A binder at this site on intraflagellar transport protein 25 homolog has to deal with mixed chemistry. Aromatic rings, which tend to favor burial, lie among histidines and acidic side chains, which are costly to remove from water unless they find polar partners. The binder here is a nanobody, altered one substitution at a time. All the structures are models, so every effect on binding is a prediction rather than a measurement.

Target sequence: MRAADWCLSAAGAALVMATSSDTEHPARNVADGSSDTFWTTTGMFPQEFIIGFPKRVTISKVGIQCYLVRSLRIERSVSKDPVDFKECVEKDLQHTEGQLQMEEFPLPDFQATYLRFIIKSAFDHFVSVHRVMAEGTAEDT

Starting nanobody: DVQLVESGGGLVQPGGSLRLSCAASESIAGFLFIAWYRQGPGEQRELVAVISGGGYGTYADSVKGRFTISRDNAKNMVYLLMSNLRPEDTAVYYCNRPGSRPWGQGTQVTVSS

Structure prediction before any mutation:
Amino acid sequence: MRAADWCLSAAGAALVMATSSDTEHPARNVADGSSDTFWTTTGMFPQEFIIGFPKRVTISKVGIQCYLVRSLRIERSVSKDPVDFKECVEKDLQHTEGQLQMEEFPLPDFQATYLRFIIKSAFDHFVSVHRVMAEGTAEDT
Amino acid sequence: DVQLVESGGGLVQPGGSLRLSCAASESIAGFLFIAWYRQGPGEQRELVAVISGGGYGTYADSVKGRFTISRDNAKNMVYLLMSNLRPEDTAVYYCNRPGSRPWGQGTQVTVSS
């Protein structure tokens, strides 16, 4: 089964961990498919969140829509628990006032049960993450 | 560039209230975020509150429940309503777009008995 976005809550993805949370801007907002909702960090960097898939997926592209993010690292795990993460990509992003950072990372196919998004640094005292995406395939049943 | 000018600071007793204003030189309707910051004597500037384009506020833990950020796009204004003020809230307060330079002059808030 191929899906354009395995990170959607509607596709069974779950927000399993976030290092900070605001009641009005919780981390699960990254998984609702809307750029109008977002997670806002409330503490010192680095900050991170982890998306869990309902099953093992083979991912070919990861995307993120965010703001004020300077240094981003994305990791994956194939474990049953959110442990043993390996790097997928690390990139310094550009900031343009008033424009969301829209990043896509086509990658050699990899398997994952979890994706970990690490915001290593920011252009200000917080960042917002509006949406994350993972294009790929999963086993039927 | 949009200019953001702070006003409304003053001297207030502990437990008192103030409303700070941030006047924009141009429309703020399309801004993703506008924020209030503060810098106390000998301290680094810290984030106080952020308001999104949709009007959702985020607050530093030290001010949650006491401060309210709001925006009025029609008037090109952002406000910080400060209630139950404490001496540790004494600072110069700044309004800016996150990630933006330069900073305005700020507005002084002094909480003293």

Numbering is sequential along each chain, without an antibody numbering scheme. Each design is made from the running best and compared with it, beginning with the starting nanobody.

## Design 1: F33I

The binder's F33, in CDR1, rests against target F38, Y67, F126 and S128. Replacing it with isoleucine is computed to be strongly unfavorable. The variant cannot be placed reliably on the target, so its contacts are unknown. Isoleucine is still hydrophobic, but it probably cannot stand in for a broad, flat ring among aromatic neighbors. F33 stays.

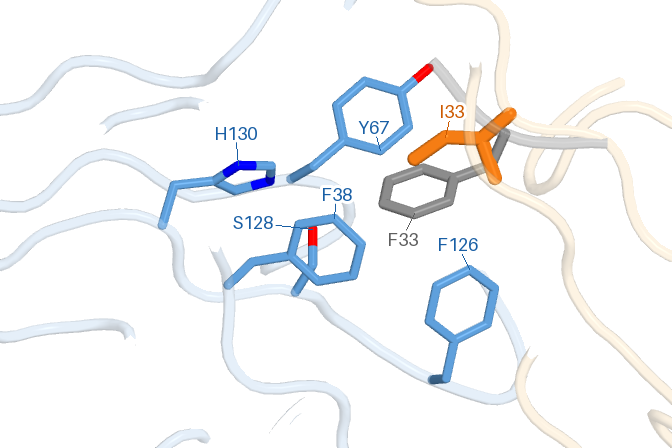
F33I is laid onto the earlier design's pose, with the old side chain in gray, the new one in orange, and target F38, Y67, F126 and S128 in blue. Only one of the repeated predictions is pictured each time, with dashes for its possible hydrogen bonds; some don't hold up in repeat predictions, and the text doesn't count them.

## Design 2: L32N

Next door in CDR1, L32 lies against target Y67 and G98, and this design gives it the polar side chain of asparagine. Predicted affinity is much lower, and the model yields no trustworthy bound arrangement. Because the two residues are similar in size, the likely loss is leucine's nonpolar surface. An amide gives up favorable interactions with water when it is buried. The substitution is dropped.

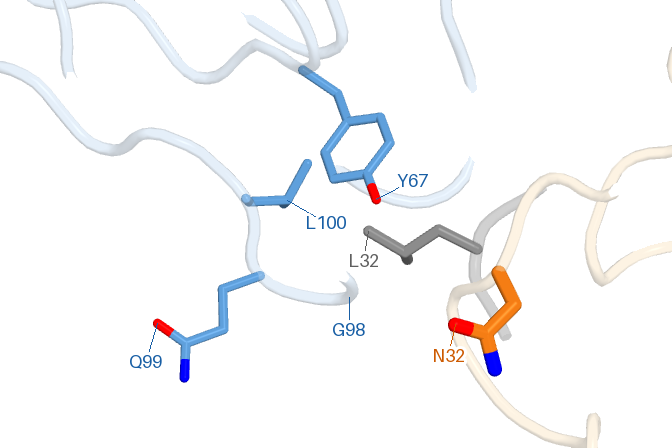
L32N is shown with target Y67, G98, Q99 and L100.

## Design 3: T58I

In CDR2, T58 only grazes target D22, H25 and T40. The change to isoleucine is computed to be favorable, and this design becomes the running best. I58 settles against target H25, F38 and T40. It keeps threonine's branched shape while trading the hydroxyl for a longer hydrocarbon arm, which plausibly turns a loose approach into useful packing.

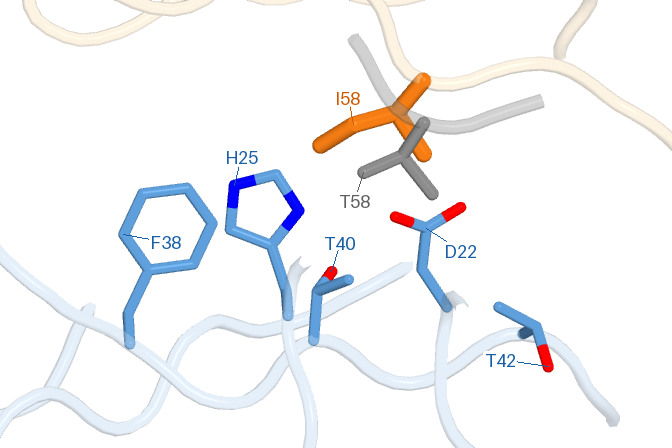
T58I appears among target D22, H25, F38, T40 and T42.

## Design 4: L32P

Proline now replaces the CDR1 leucine that contacts target Y67 and G98. Predicted affinity is lower, so L32 remains. P32 reaches the same target residues, but the binder's I58 loses its contact with target F38. Proline's compact ring constrains the backbone and may shift how the nanobody sits. Together with L32N, this suggests that both the shape and the nonpolar character of leucine matter.

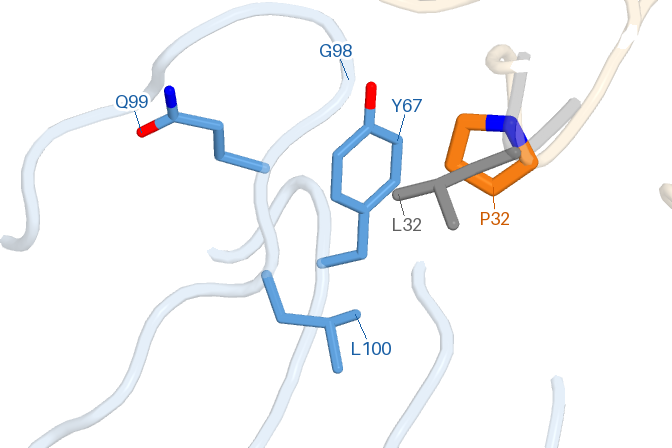
L32P is drawn beside target Y67, G98, Q99 and L100.

## Design 5: G54K

G54, in CDR2, has no consistent contact with the target. With lysine in its place, predicted affinity is higher, and the substitution joins T58I in the running best. K54 lies against target D36. The opposite charges suggest an attraction, but this model shows no salt bridge. The benefit could instead come from adding a side chain or from steadying a loop at a flexible glycine.

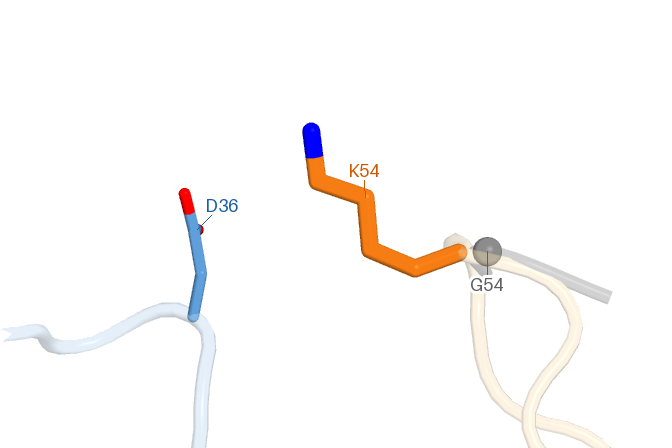
G54K is shown next to target D36.

## Design 6: K54N

The new CDR2 lysine, which leans on target D36, is exchanged for neutral asparagine. Predicted affinity is essentially unchanged, and the running best keeps K54. N54 makes only glancing contact with D36. Neither the positive charge nor close packing seems necessary, which supports the idea that the earlier gain comes from replacing glycine.

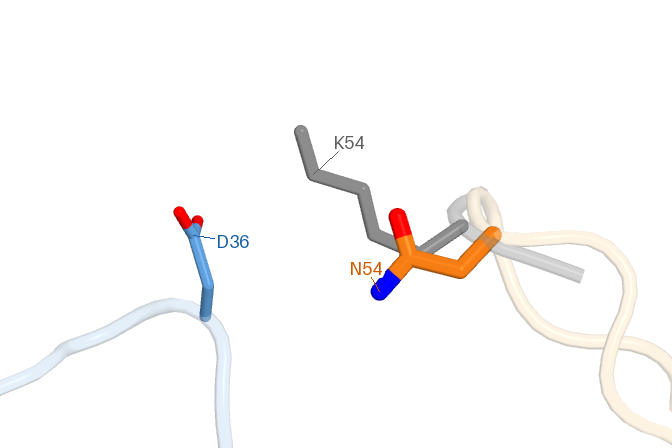
K54N is shown with target D36.

## Design 7: G57A

Another CDR2 glycine, G57, just brushes target H25. Adding a methyl group to make alanine is computed to be unfavorable, so glycine stays. A57 forms a backbone hydrogen bond to H25, an apparent gain that does not explain the result. The loop may need a backbone conformation here that glycine adopts more easily.

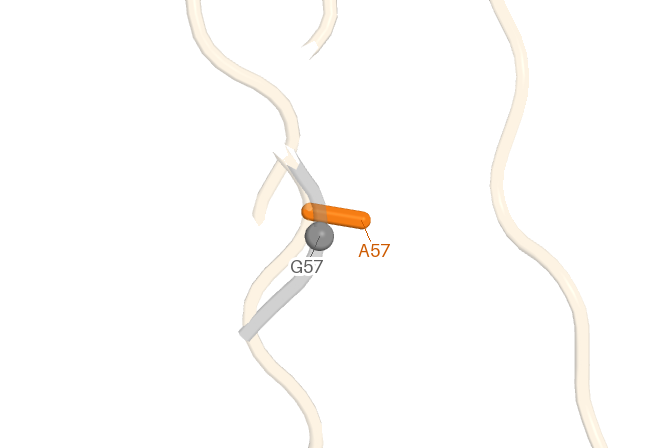
G57A is shown with no target residue close enough to be drawn.

## Design 8: F33S

This design puts serine at CDR1 position 33, where phenylalanine meets target F38, Y67, F126 and S128. Predicted affinity is far lower, and F33 is retained. No dependable complex emerges from which to read contacts. A small polar side chain would presumably leave the target's aromatic patch without the cover that the ring provides.

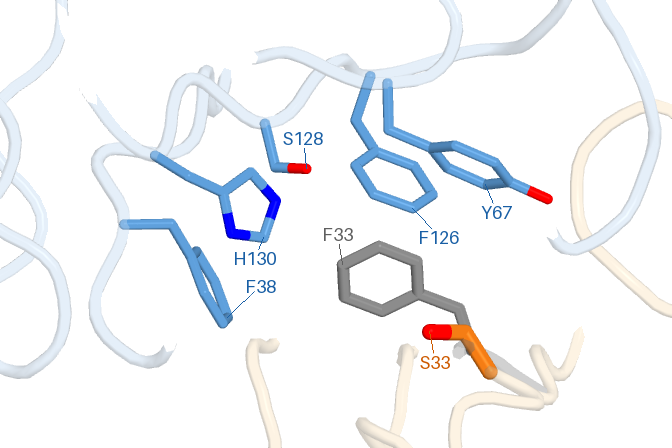
F33S is laid onto the earlier design's pose, near target F38, Y67, F126 and S128.

## Design 9: S100N

In CDR3, the binder's S100 forms a hydrogen bond with target E97. Substituting asparagine is computed to be roughly neutral, and serine is kept. N100 scarcely reaches E97. Losing the hydrogen bond at little cost suggests that it contributes modestly, perhaps because water can satisfy the same groups.

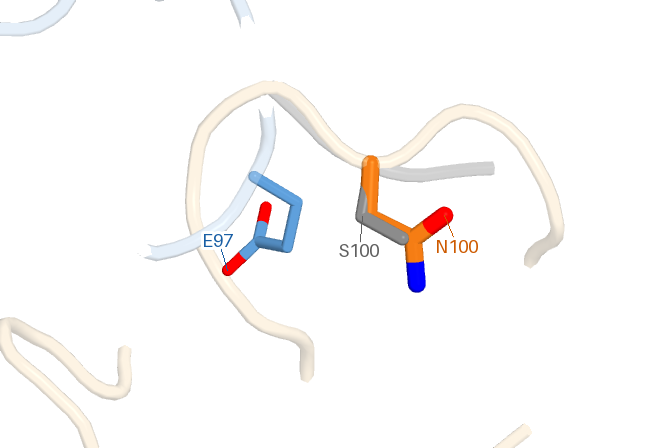
S100N is drawn with target E97.

## Design 10: V50I

V50, in CDR2, sits against target F126, and isoleucine lengthens it by one carbon. The substitution is computed to be favorable and is carried forward with T58I and G54K. I50 has the same partner, F126. The likely gain is a snugger fit against that ring, since packing can improve without involving any new residue.

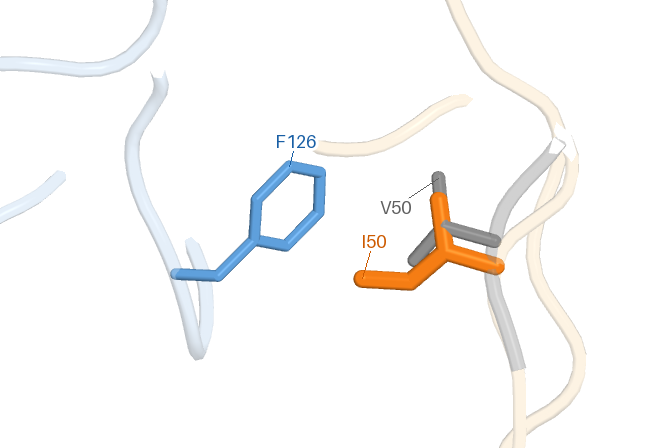
V50I appears beside target F126.

## Design 11: Y56T

In the running best, Y56 of CDR2 makes only light contact with target H25. When threonine replaces it, predicted affinity is higher, making this the new running best. T56 fits against both E24 and H25 of the target. Removing the bulky ring may let this part of CDR2 sit more comfortably against the target loop.

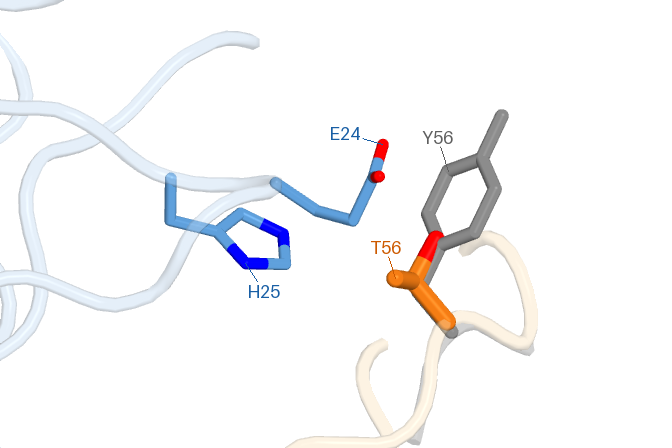
Y56T is shown with target E24 and H25.

## Design 12: F33M

Methionine, long and flexible, takes the place of the CDR1 ring that contacts target F38, Y67, F126 and S128. This is computed to be highly unfavorable, and F33 stays. M33 still touches the aromatic residues but loses S128. Elsewhere, binder L32 gains contact with target Q99, and binder K64 forms a salt bridge with target D22, yet these do not compensate. With isoleucine and serine also faring badly, the position appears to need the flat, rigid shape of an aromatic ring.

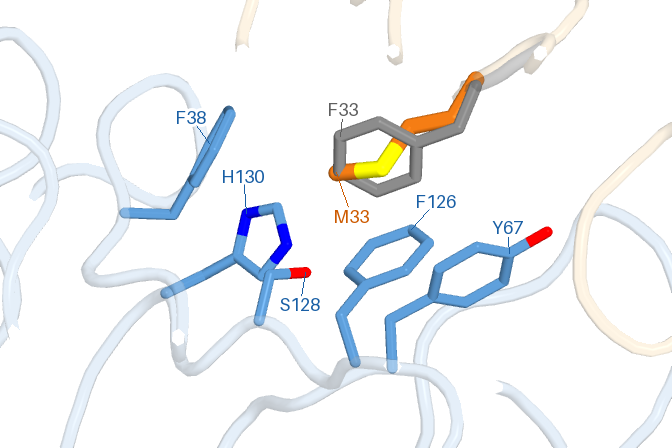
F33M is drawn among target F38, Y67, F126, S128 and H130.

## Design 13: T56S

Serine removes a methyl group from the CDR2 threonine that rests on target E24 and H25. Predicted affinity stays about level, so T56 is kept. S56 forms a hydrogen bond to H25, while binder K54 regains packing with target D36 and adds a salt bridge to it. These polar contacts may offset the lost packing at position 56, or neither may carry much weight.

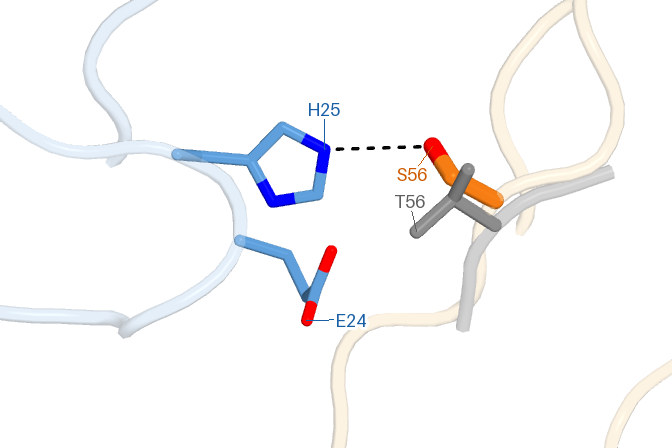
T56S appears with target E24 and H25.

## Design 14: T56I

The same threonine, against target E24 and H25, now becomes nonpolar isoleucine. The effect is computed to be about neutral, and the running best is unchanged. I56 keeps both contacts. Since serine, threonine and isoleucine fare alike, a hydroxyl seems dispensable, and the gain from Y56T probably reflects removal of the large ring.

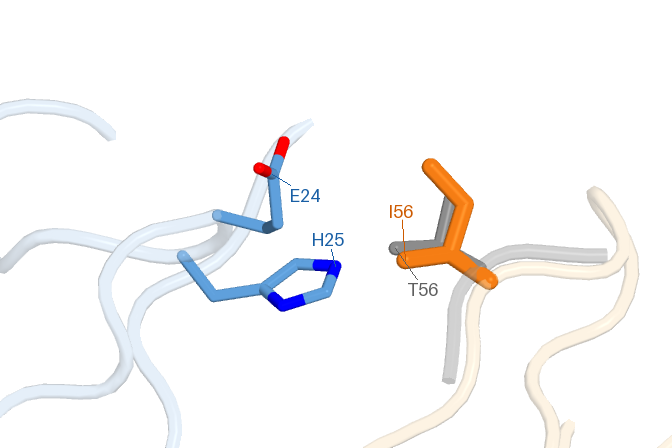
T56I is shown beside target E24 and H25.

## Design 15: S100Y

Tyrosine replaces the CDR3 serine that hydrogen-bonds to target E97. Predicted affinity is lower, and S100 remains. The binder's Y100 lies against E97 without that bond. Asparagine also gives up the bond but carries no clear penalty, so the likelier problem is a bulky ring crowding the carboxylate or shielding it from water.

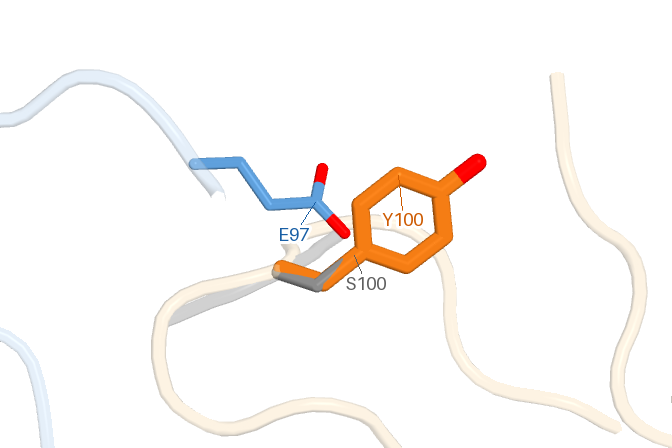
S100Y is drawn next to target E97.

## Design 16: S52I

S52, in CDR2, is tucked against target F38. Enlarging it to isoleucine is computed to be strongly unfavorable, so serine stays. I52 touches target H25 as well as F38, and those contacts alone do not account for the loss. A branched side chain may crowd the space beside F38, or the serine hydroxyl may help the loop hold its shape.

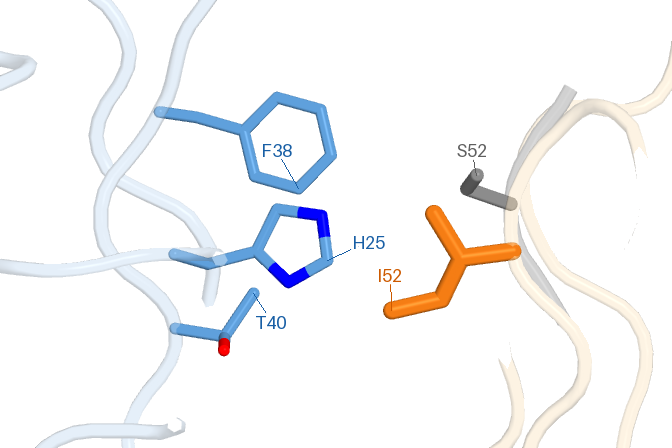
S52I is shown with target H25, F38 and T40.

## The resulting nanobody

The overall best is design 11, which carries V50I, G54K, Y56T and T58I, all in CDR2. Its predicted affinity is much higher than that of the starting nanobody, and its interface is modeled with confidence.

Final sequence: DVQLVESGGGLVQPGGSLRLSCAASESIAGFLFIAWYRQGPGEQRELVAIISGKGTGIYADSVKGRFTISRDNAKNMVYLLMSNLRPEDTAVYYCNRPGSRPWGQGTQVTVSS

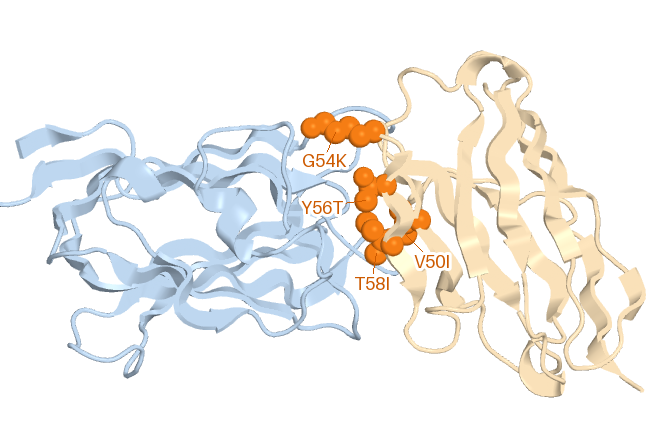
The whole final complex is shown with the target in pale blue, the binder in pale orange, and the side chains that differ from the start as orange spheres.

## What this target wants

The predictions favor well-fitted nonpolar cover for the target's aromatic patch of F38, Y67 and F126. On the binder, that means phenylalanine at 33, leucine at 32 against target Y67 and G98, isoleucine at 50 against target F126, and isoleucine at 58 against target D22, H25, F38 and T40.

Other contacts appear in both the starting and final models, although no substitution tests them. In the framework, binder Y37 hydrogen-bonds to target D124, while binder R45 and L47 engage target H125. In CDR3, binder R97 forms a salt bridge with target E97, binder P98 lies against target L68, D124 and F126, and binder G99 makes a backbone hydrogen bond to target D124.

Some binder positions allow more freedom. Lysine or asparagine serves at 54, which has no steady target contact in the final model. Threonine, serine or isoleucine suits 56, and serine or asparagine suits 100. The predictions favor keeping serine at 52 and glycine at 57. They argue against losing the ring at 33, placing asparagine or proline at 32, enlarging 52 to isoleucine, or using tyrosine at 56 or 100.